# Nanobody design against the DUF427 domain-containing protein from Salinimicrobium

Target sequence: MKAIWHNVILAESDKTKIVEDKHYFPPDSINSEYFLLSDTHSQSPFGKASYFDVQVGDHRKADAALFYPNPDANSSEIKNHVTFLKEIEIKE

Starting nanobody, numbered sequentially along the chain: QVQLQESGGGLVQAGDSLRLSCAASGRTSSLHMMGWFRQAPGKEREFVAGINLILDVIHYADFVKGRFTISRDNVKNTVYLQMNSLKPEDTAVYYCAANTGLGRPQNLENYDYWGQGTQVTVSS

Folding the sequences together gives this model.
């Protein structure tokens, strides 16, 4: 699986986890140079989500990815895994 | 401001182990990356190991080949480098480095804060 935006690969893994029809990328599959930690948080059945902005050159998309640094016990398998939001293309 | 203090260096024999520590103080809650670099006499500073503190992702240089392990203690704001099976070519000054942003952990230009270094000498 690949997450692609503005012709760069933001994440790539053949070990994504699929939860509620979303691909969760392992934390070591992230190209961290394109990510900026956001102050945005939200609550979900999986726990408290933290967010990243994504930036490629002059293009920045706010809160374009999220992860669970401390997921609820039943969701520990997705700890620090990243899923993409908005117009970020997921393919393959 | 963040201050970094390395400790644990010394003189050892080939095959021995050492554990380096890097204590961070100051505005440590803003740190996103920490890492270890080394510099041998007459050589450029090179990446050894790093950790993304946000996602808990660890990176090693290829020459480490499982001999070194990076770890952290969030309560003490300390990062460790356990160095096993030391070789004479590991002789260098080892530097702790940190940054408040994310980036490529192997690129020394991504690190704003540096310790004073600790000498590791491995005799044959």
């Amino acid at each position: 699986m690949k997450a692609i935006w503005h012709n760069v690969i933001l994440a790539e893994s053949d070990k994504t986890k699929i939860v509620e029809d979303k691909h969760y990328f392992p934390p070591d599959s992230i190209n961290s140079e394109y990510f900026l930690l956001s102050d945005t948080h939200s609550q979900s059945p999986f726990g408290k989500a933290s967010y990243f902005d994504v930036q490629v050159g002059d293009h920045r998309k706010a809160d374009a990815a999220l992860f669970y640094p401390n997921p609820d016990a039943n969701s520990s398998e997705i700890k620090n895994h990243v899923t993409f939001l908005k117009e970020i293309e997921i393919k393959e | 401001q963040v201050q970094l203090q390395e400790s644990g260096g010394g003189l050892v024999q080939a095959g021995d182990s050492l554990r380096l520590s890097c204590a961070a103080s100051g505005r440590t809650s803003s740190l996103h990356m920490m890492g270890w670099f080394r510099q041998a006499p007459g050589k450029e500073r090179e990446f050894v190991a790093g950790i993304n503190l946000i996602l808990d992702v660890i990176h090693y240089a290829d020459f480490v080949k499982g001999r070194f392990t990076i770890s952290r203690d969030n309560v003490k704001n300390t990062v460790y480098l356990q160095m096993n099976s030391l070789k004479p070519e590991d002789t260098a000054v080892y530097y702790c480095a940190a940054n408040t942003g994310l980036g490529r952990p192997q690129n020394l230009e991504n690190y704003d804060y540096w310790g004073q270094g600790t000498q590791v000498t491995v005799s044959s």

All structures and binding effects described here are computed, not measured.

## CDR1 and target Leu37

Swap in His32Tyr and the nanobody ends up a weaker predicted binder. Its His32 rests against target Leu37, whereas the tyrosine variant cannot be placed reliably on the target. The larger ring may not fit here, and the starting sequence remains the working design.

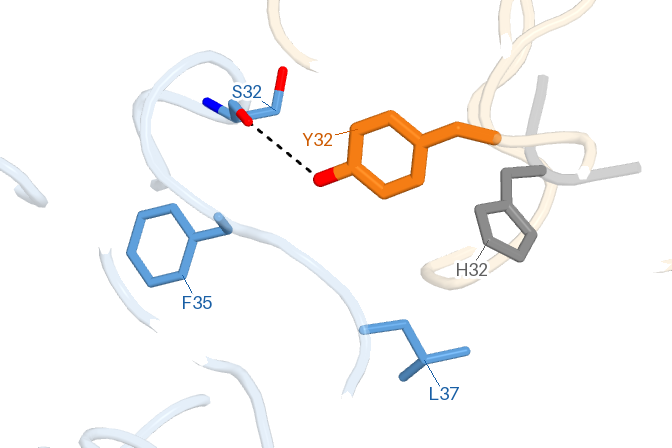
His32Tyr is shown with the old side chain in gray, the new one in orange, and target Ser32, Phe35 and Leu37 in blue. Each close-up shows one of several predicted models, with close polar atoms joined by dashes; the text follows the consensus of the predictions, so the two can differ.

## CDR3 and the surface around target Ser32

Gly103Leu, in CDR3, leaves predicted binding about the same. Glycine makes a backbone hydrogen bond to target Ser32, while leucine only grazes target Ser32 and Glu33. The swap is not kept.

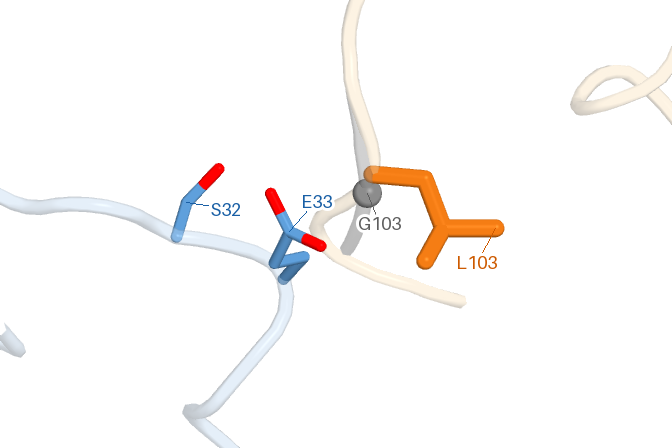
Gly103Leu is shown beside target Ser32 and Glu33.

Per the model, Asn52Asp in CDR2 probably does little to affinity. Either residue just brushes target Ser32. Elsewhere, binder Leu102 gains contact with target Glu33, Tyr34 and Phe35, while binder His32 leaves target Leu37 and Gly103 loses its hydrogen bond. These changes may cancel out, and Asn52 stays.

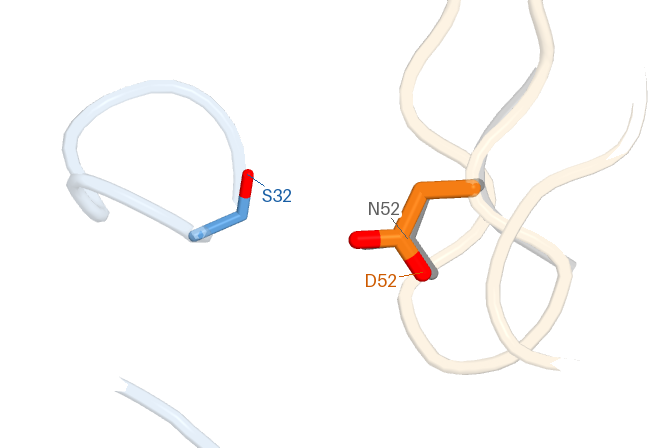
Asn52Asp is shown beside target Ser32.

Swap in Asn107Lys and the nanobody ends up binding more strongly in the prediction. Neither residue at this CDR3 position keeps a consistent contact with the target, so the contacts do not explain the gain. Lys107 joins the working design.

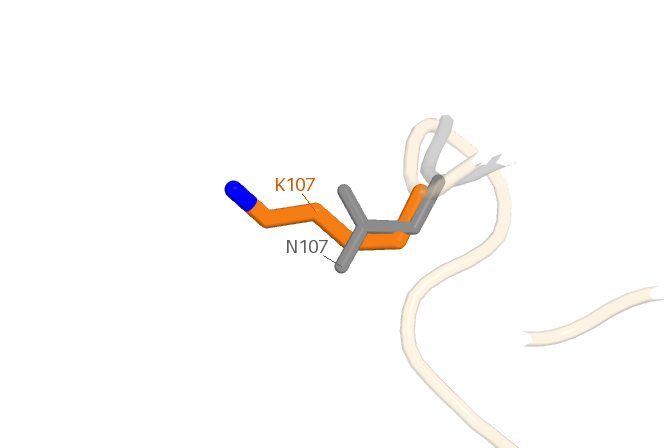
Asn107Lys is shown with no target residue close enough to draw.

Gly103Leu, now alongside Lys107, leaves the nanobody a weaker predicted binder. Leucine leans on target Glu33, but the backbone hydrogen bond to target Ser32 is gone. Hydrophobic contact with a charged residue may be a poor return for that bond.

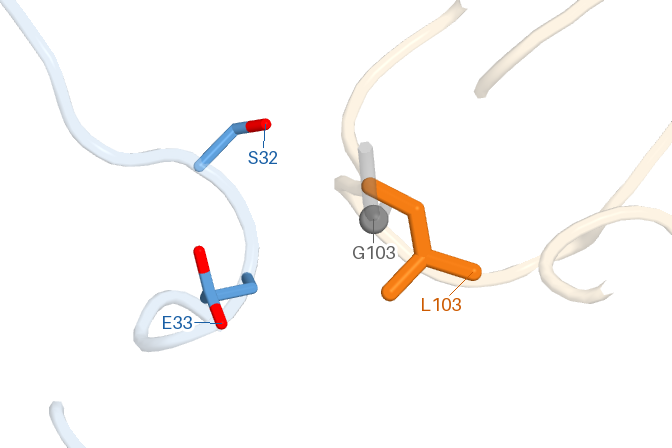
Gly103Leu is shown with target Ser32 and Glu33.

## The hydrophobic patch and target Glu33

Per the model, Ile54Val together with Gly103Leu probably lowers affinity. In CDR2, valine touches the same target residues as isoleucine: Leu37, Phe52 and Phe67. Leu103 this time preserves the backbone hydrogen bond to target Ser32. The contacts offer no explanation, though Gly103Leu is already unfavorable alone in this working design.

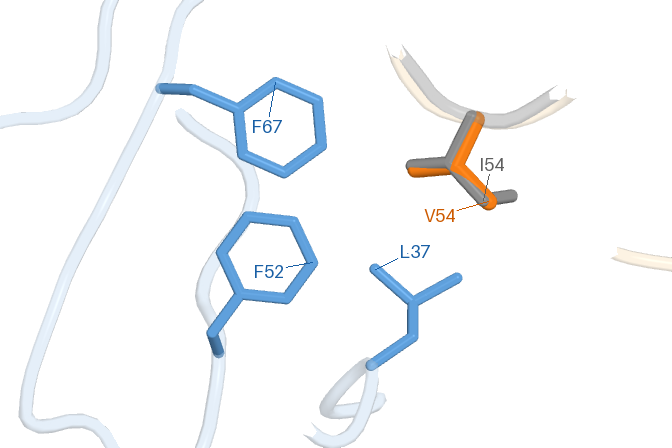
Ile54Val is shown against target Leu37, Phe52 and Phe67.

Swap in Arg104Gly and predicted binding ends up far weaker. Arg104, in CDR3, lies against target Glu33 and forms a salt bridge with it; with glycine, the model finds no dependable binding arrangement. Losing the charged side chain is a likely cause, and glycine may also loosen the loop.

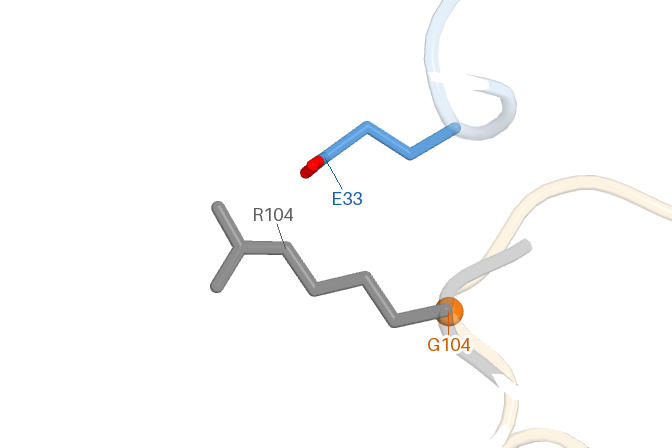
Arg104Gly is shown beside target Glu33.

Arg104Lys leaves the nanobody a weaker binder in the model. Lysine retains the positive charge, the close contact with target Glu33 and the salt bridge, so these do not account for the decline. The working design keeps Arg104.

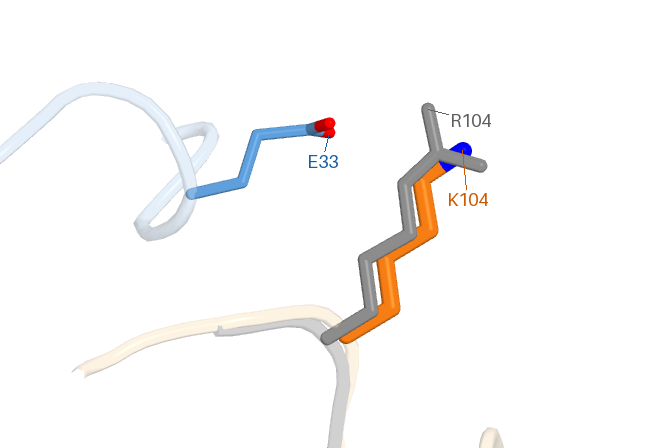
Arg104Lys is shown beside target Glu33.

## Binder Leu55 and Leu102

Per the model, Leu55Trp probably lowers affinity sharply. Leu55, in CDR2, nestles among target Phe52, Phe67, Asn80 and Val82, with a backbone hydrogen bond to Asn80. The tryptophan variant has no reliable placement, suggesting that its double ring is too bulky for the site despite being hydrophobic.

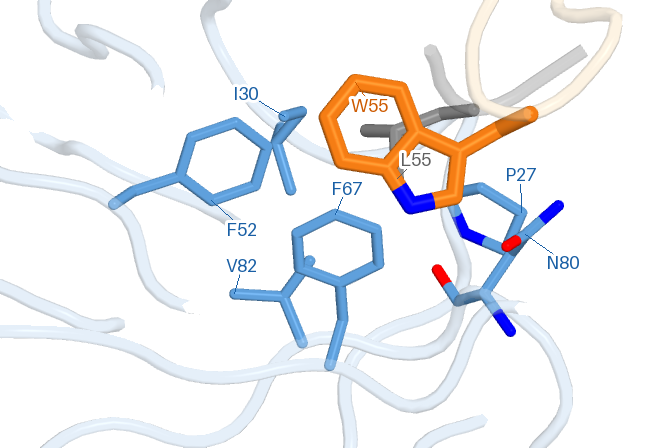
Leu55Trp is laid onto the earlier design's pose, among target Phe52, Phe67, Asn80 and Val82.

Leu102Ile, in CDR3, leaves the nanobody a much weaker predicted binder. Leucine contacts target Ser32, and isoleucine keeps that contact while also reaching target Phe52. Nothing in these contacts explains so large a loss, although branching next to the backbone could strain the loop.

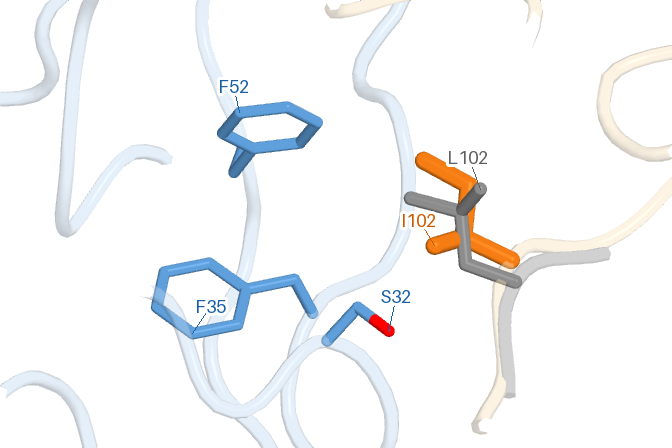
Leu102Ile is shown with target Ser32, Phe35 and Phe52.

Swap in Leu55Arg and Leu102Ile together and modelled binding ends up far weaker. The two leucines contact the target's hydrophobic patch and Ser32, respectively, but the variant cannot be positioned with confidence. A charge among phenylalanines is plausibly costly, yet Leu102Ile is very damaging alone, so the arginine's share is unknown.

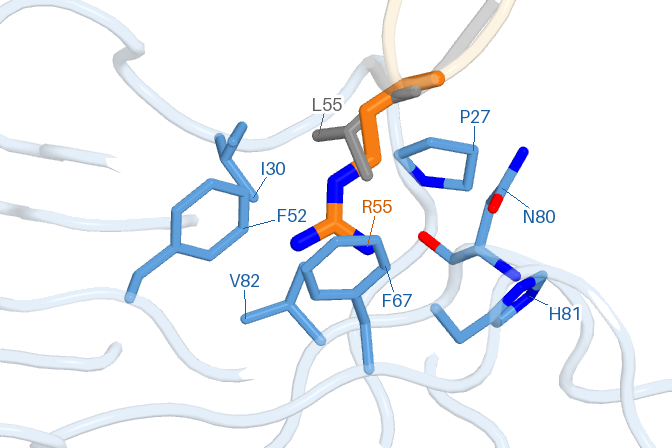
Leu55Arg is laid onto the earlier design's pose, near target Phe52, Phe67, Asn80 and Val82.

## Binder position 54 and the CDR3 contacts

Ile54Val paired with Arg104Lys leaves the nanobody a stronger predicted binder. Val54 still meets target Leu37, Phe52 and Phe67, and Lys104 still lies along target Glu33 and forms the salt bridge, so the gain is not evident from the contacts. Since Arg104Lys alone is unfavorable, valine appears to help in its company, though Ile54Val is never tried by itself. Both swaps join Lys107 in the working design.

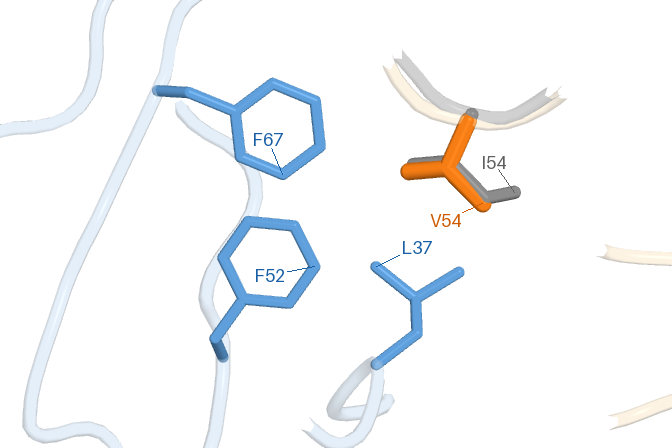
Ile54Val is shown with target Leu37, Phe52 and Phe67.

Per the model, Gly103Leu on this working design probably lowers affinity. Position 103 trades its hydrogen bond to target Ser32 for contact with target Glu33. Binder Leu102 gains a backbone-to-backbone hydrogen bond with that glutamate, while Lys104 loses its packing against it. The rearrangement seems to cost more than it returns.

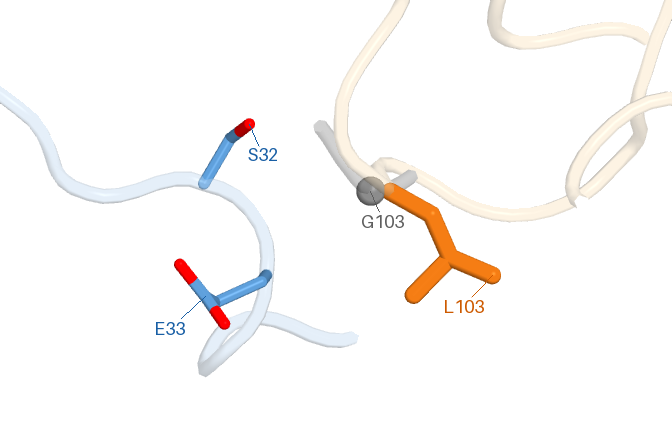
Gly103Leu is shown near target Ser32 and Glu33.

Swap in Leu102Trp and the nanobody ends up a far weaker predicted binder. Leucine sits against target Ser32, whereas tryptophan yields no trustworthy arrangement of the complex. Taken with the isoleucine result, this suggests that side-chain shape matters here beyond hydrophobicity.

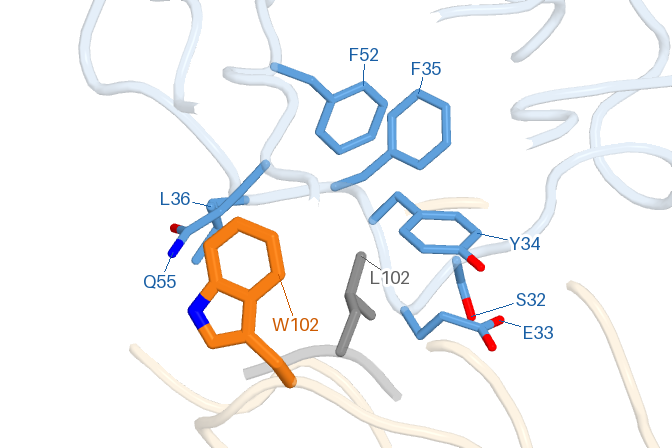
Leu102Trp is laid onto the earlier design's pose, near target Ser32, Glu33, Tyr34, Phe35 and Phe52.

Gly103Ala leaves the nanobody about as good a binder in the model. Alanine preserves the backbone hydrogen bond to target Ser32, so there appears to be room for a methyl group, with no clear benefit from it. Gly103 stays.

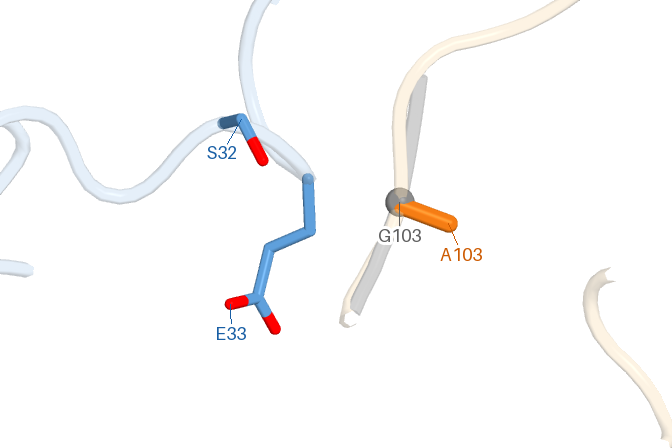
Gly103Ala is shown beside target Ser32 and Glu33.

## Target Phe52, Phe67 and their surroundings

Per the model, Leu55Tyr combined with Leu102Ala probably makes little difference to affinity. Leu55 contacts target Ile30, Phe52, Phe67, Asn80 and Val82; tyrosine keeps these and adds target Pro27. It also hydrogen-bonds to the backbone of Asn80, where leucine uses its own backbone to bond with that residue. Position 102 moves from target Ser32 to Phe67, and the nanobody sits differently on the target. This may be an alternative fit, so neither swap can be assumed harmless alone, and neither is kept.

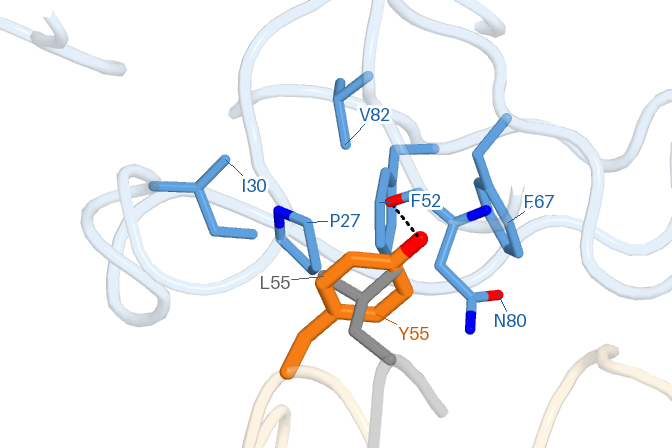
Leu55Tyr is shown among target Pro27, Ile30, Phe52, Phe67, Asn80 and Val82.

Swap in Leu55Ser and expected binding ends up much weaker. Leucine spans the hydrophobic surface around target Phe52 and Phe67, and with serine the model settles on no convincing placement. A small polar side chain probably cannot cover that surface, even though its backbone could in principle still bond to target Asn80.

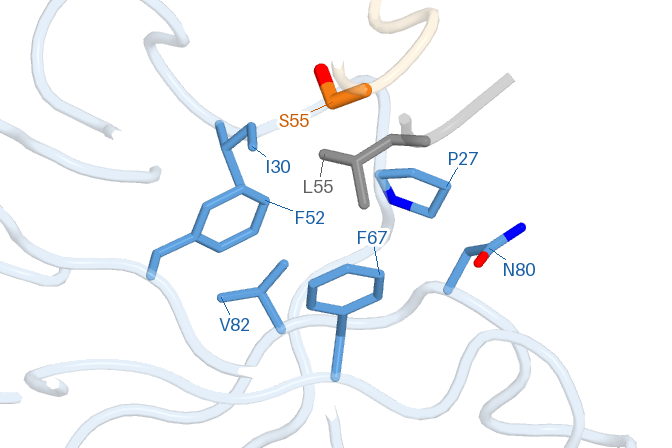
Leu55Ser is shown with target Ile30, Phe52, Phe67, Asn80 and Val82.

Gly101Arg, in CDR3, leaves the nanobody a stronger predicted binder. Glycine has no lasting contact with the target, and arginine only skims target Leu36. So light a touch hardly explains the gain; a stiffer loop or added positive charge near an acidic surface might contribute. Arg101 enters the working design.

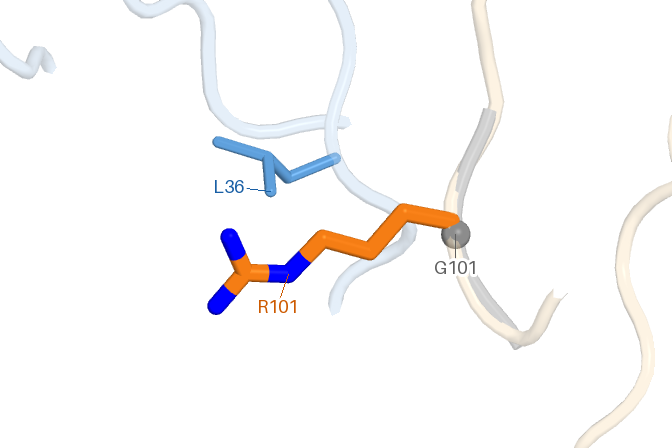
Gly101Arg is shown beside target Leu36.

Per the model, Asn52Thr with Val54Ser probably lowers affinity greatly. Binder Asn52 lightly touches target Ser32, and Val54 rests on target Leu37, Phe52 and Phe67; with both replaced, the nanobody's position becomes uncertain. Losing valine's hydrophobic contact is a plausible cause, but neither swap is tested alone. Both are dropped.

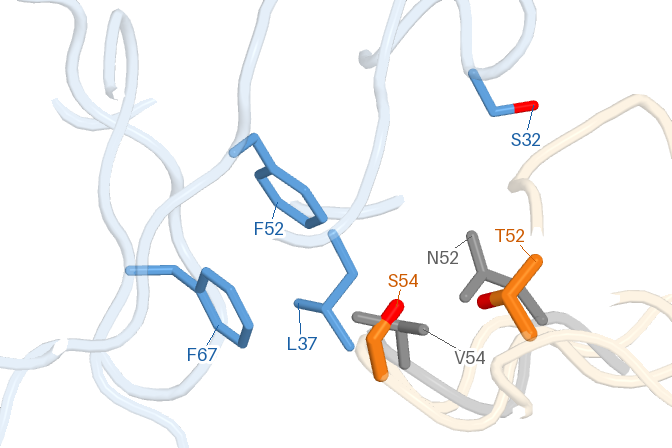
Val54Ser and Asn52Thr are shown with target Ser32, Leu37, Phe52 and Phe67.

## The whole interface

The best design overall carries Ile54Val, Gly101Arg, Arg104Lys and Asn107Lys. It is predicted to bind far better than the starting nanobody, and its interface is modelled with confidence.

Final sequence: QVQLQESGGGLVQAGDSLRLSCAASGRTSSLHMMGWFRQAPGKEREFVAGINLVLDVIHYADFVKGRFTISRDNVKNTVYLQMNSLKPEDTAVYYCAANTRLGKPQKLENYDYWGQGTQVTVSS

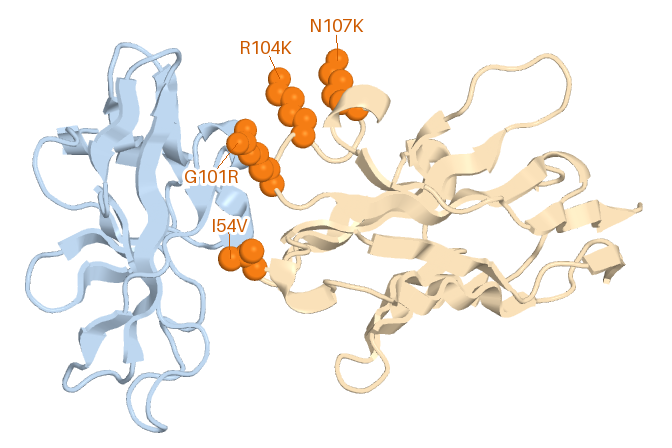
The final complex is shown with the target in pale blue, the binder in pale orange, and the side chains that differ from the start as orange spheres.

The predictions favor a binder that covers the target's hydrophobic patch with moderately sized aliphatic side chains from CDR2. Binder Val54 meets target Leu37, Phe52 and Phe67, while Leu55 meets target Pro27, both phenylalanines, Asn80 and Val82, and makes a backbone hydrogen bond to Asn80. Around them, binder His32 rests on target Leu37, and Val57, which is never varied, lies against target Pro27 and Asp28.

In CDR3, they favor leucine at 102 against target Ser32, glycine or alanine at 103 with a backbone hydrogen bond to that serine, and a positive side chain at 104 to pair with target Glu33. Lysine at 104 is favored together with Val54, but not with Ile54. Arg101 and Lys107 each improve predicted binding despite little or no direct contact.

The predictions argue against tyrosine at binder position 32, tryptophan or serine at 55, isoleucine or tryptophan at 102, leucine at 103 and glycine at 104. Arginine at 55 and serine at 54 also look risky, though each appears only alongside another swap. Even conservative swaps deserve checking both alone and in combination, because the same contacts can accompany different predicted affinities.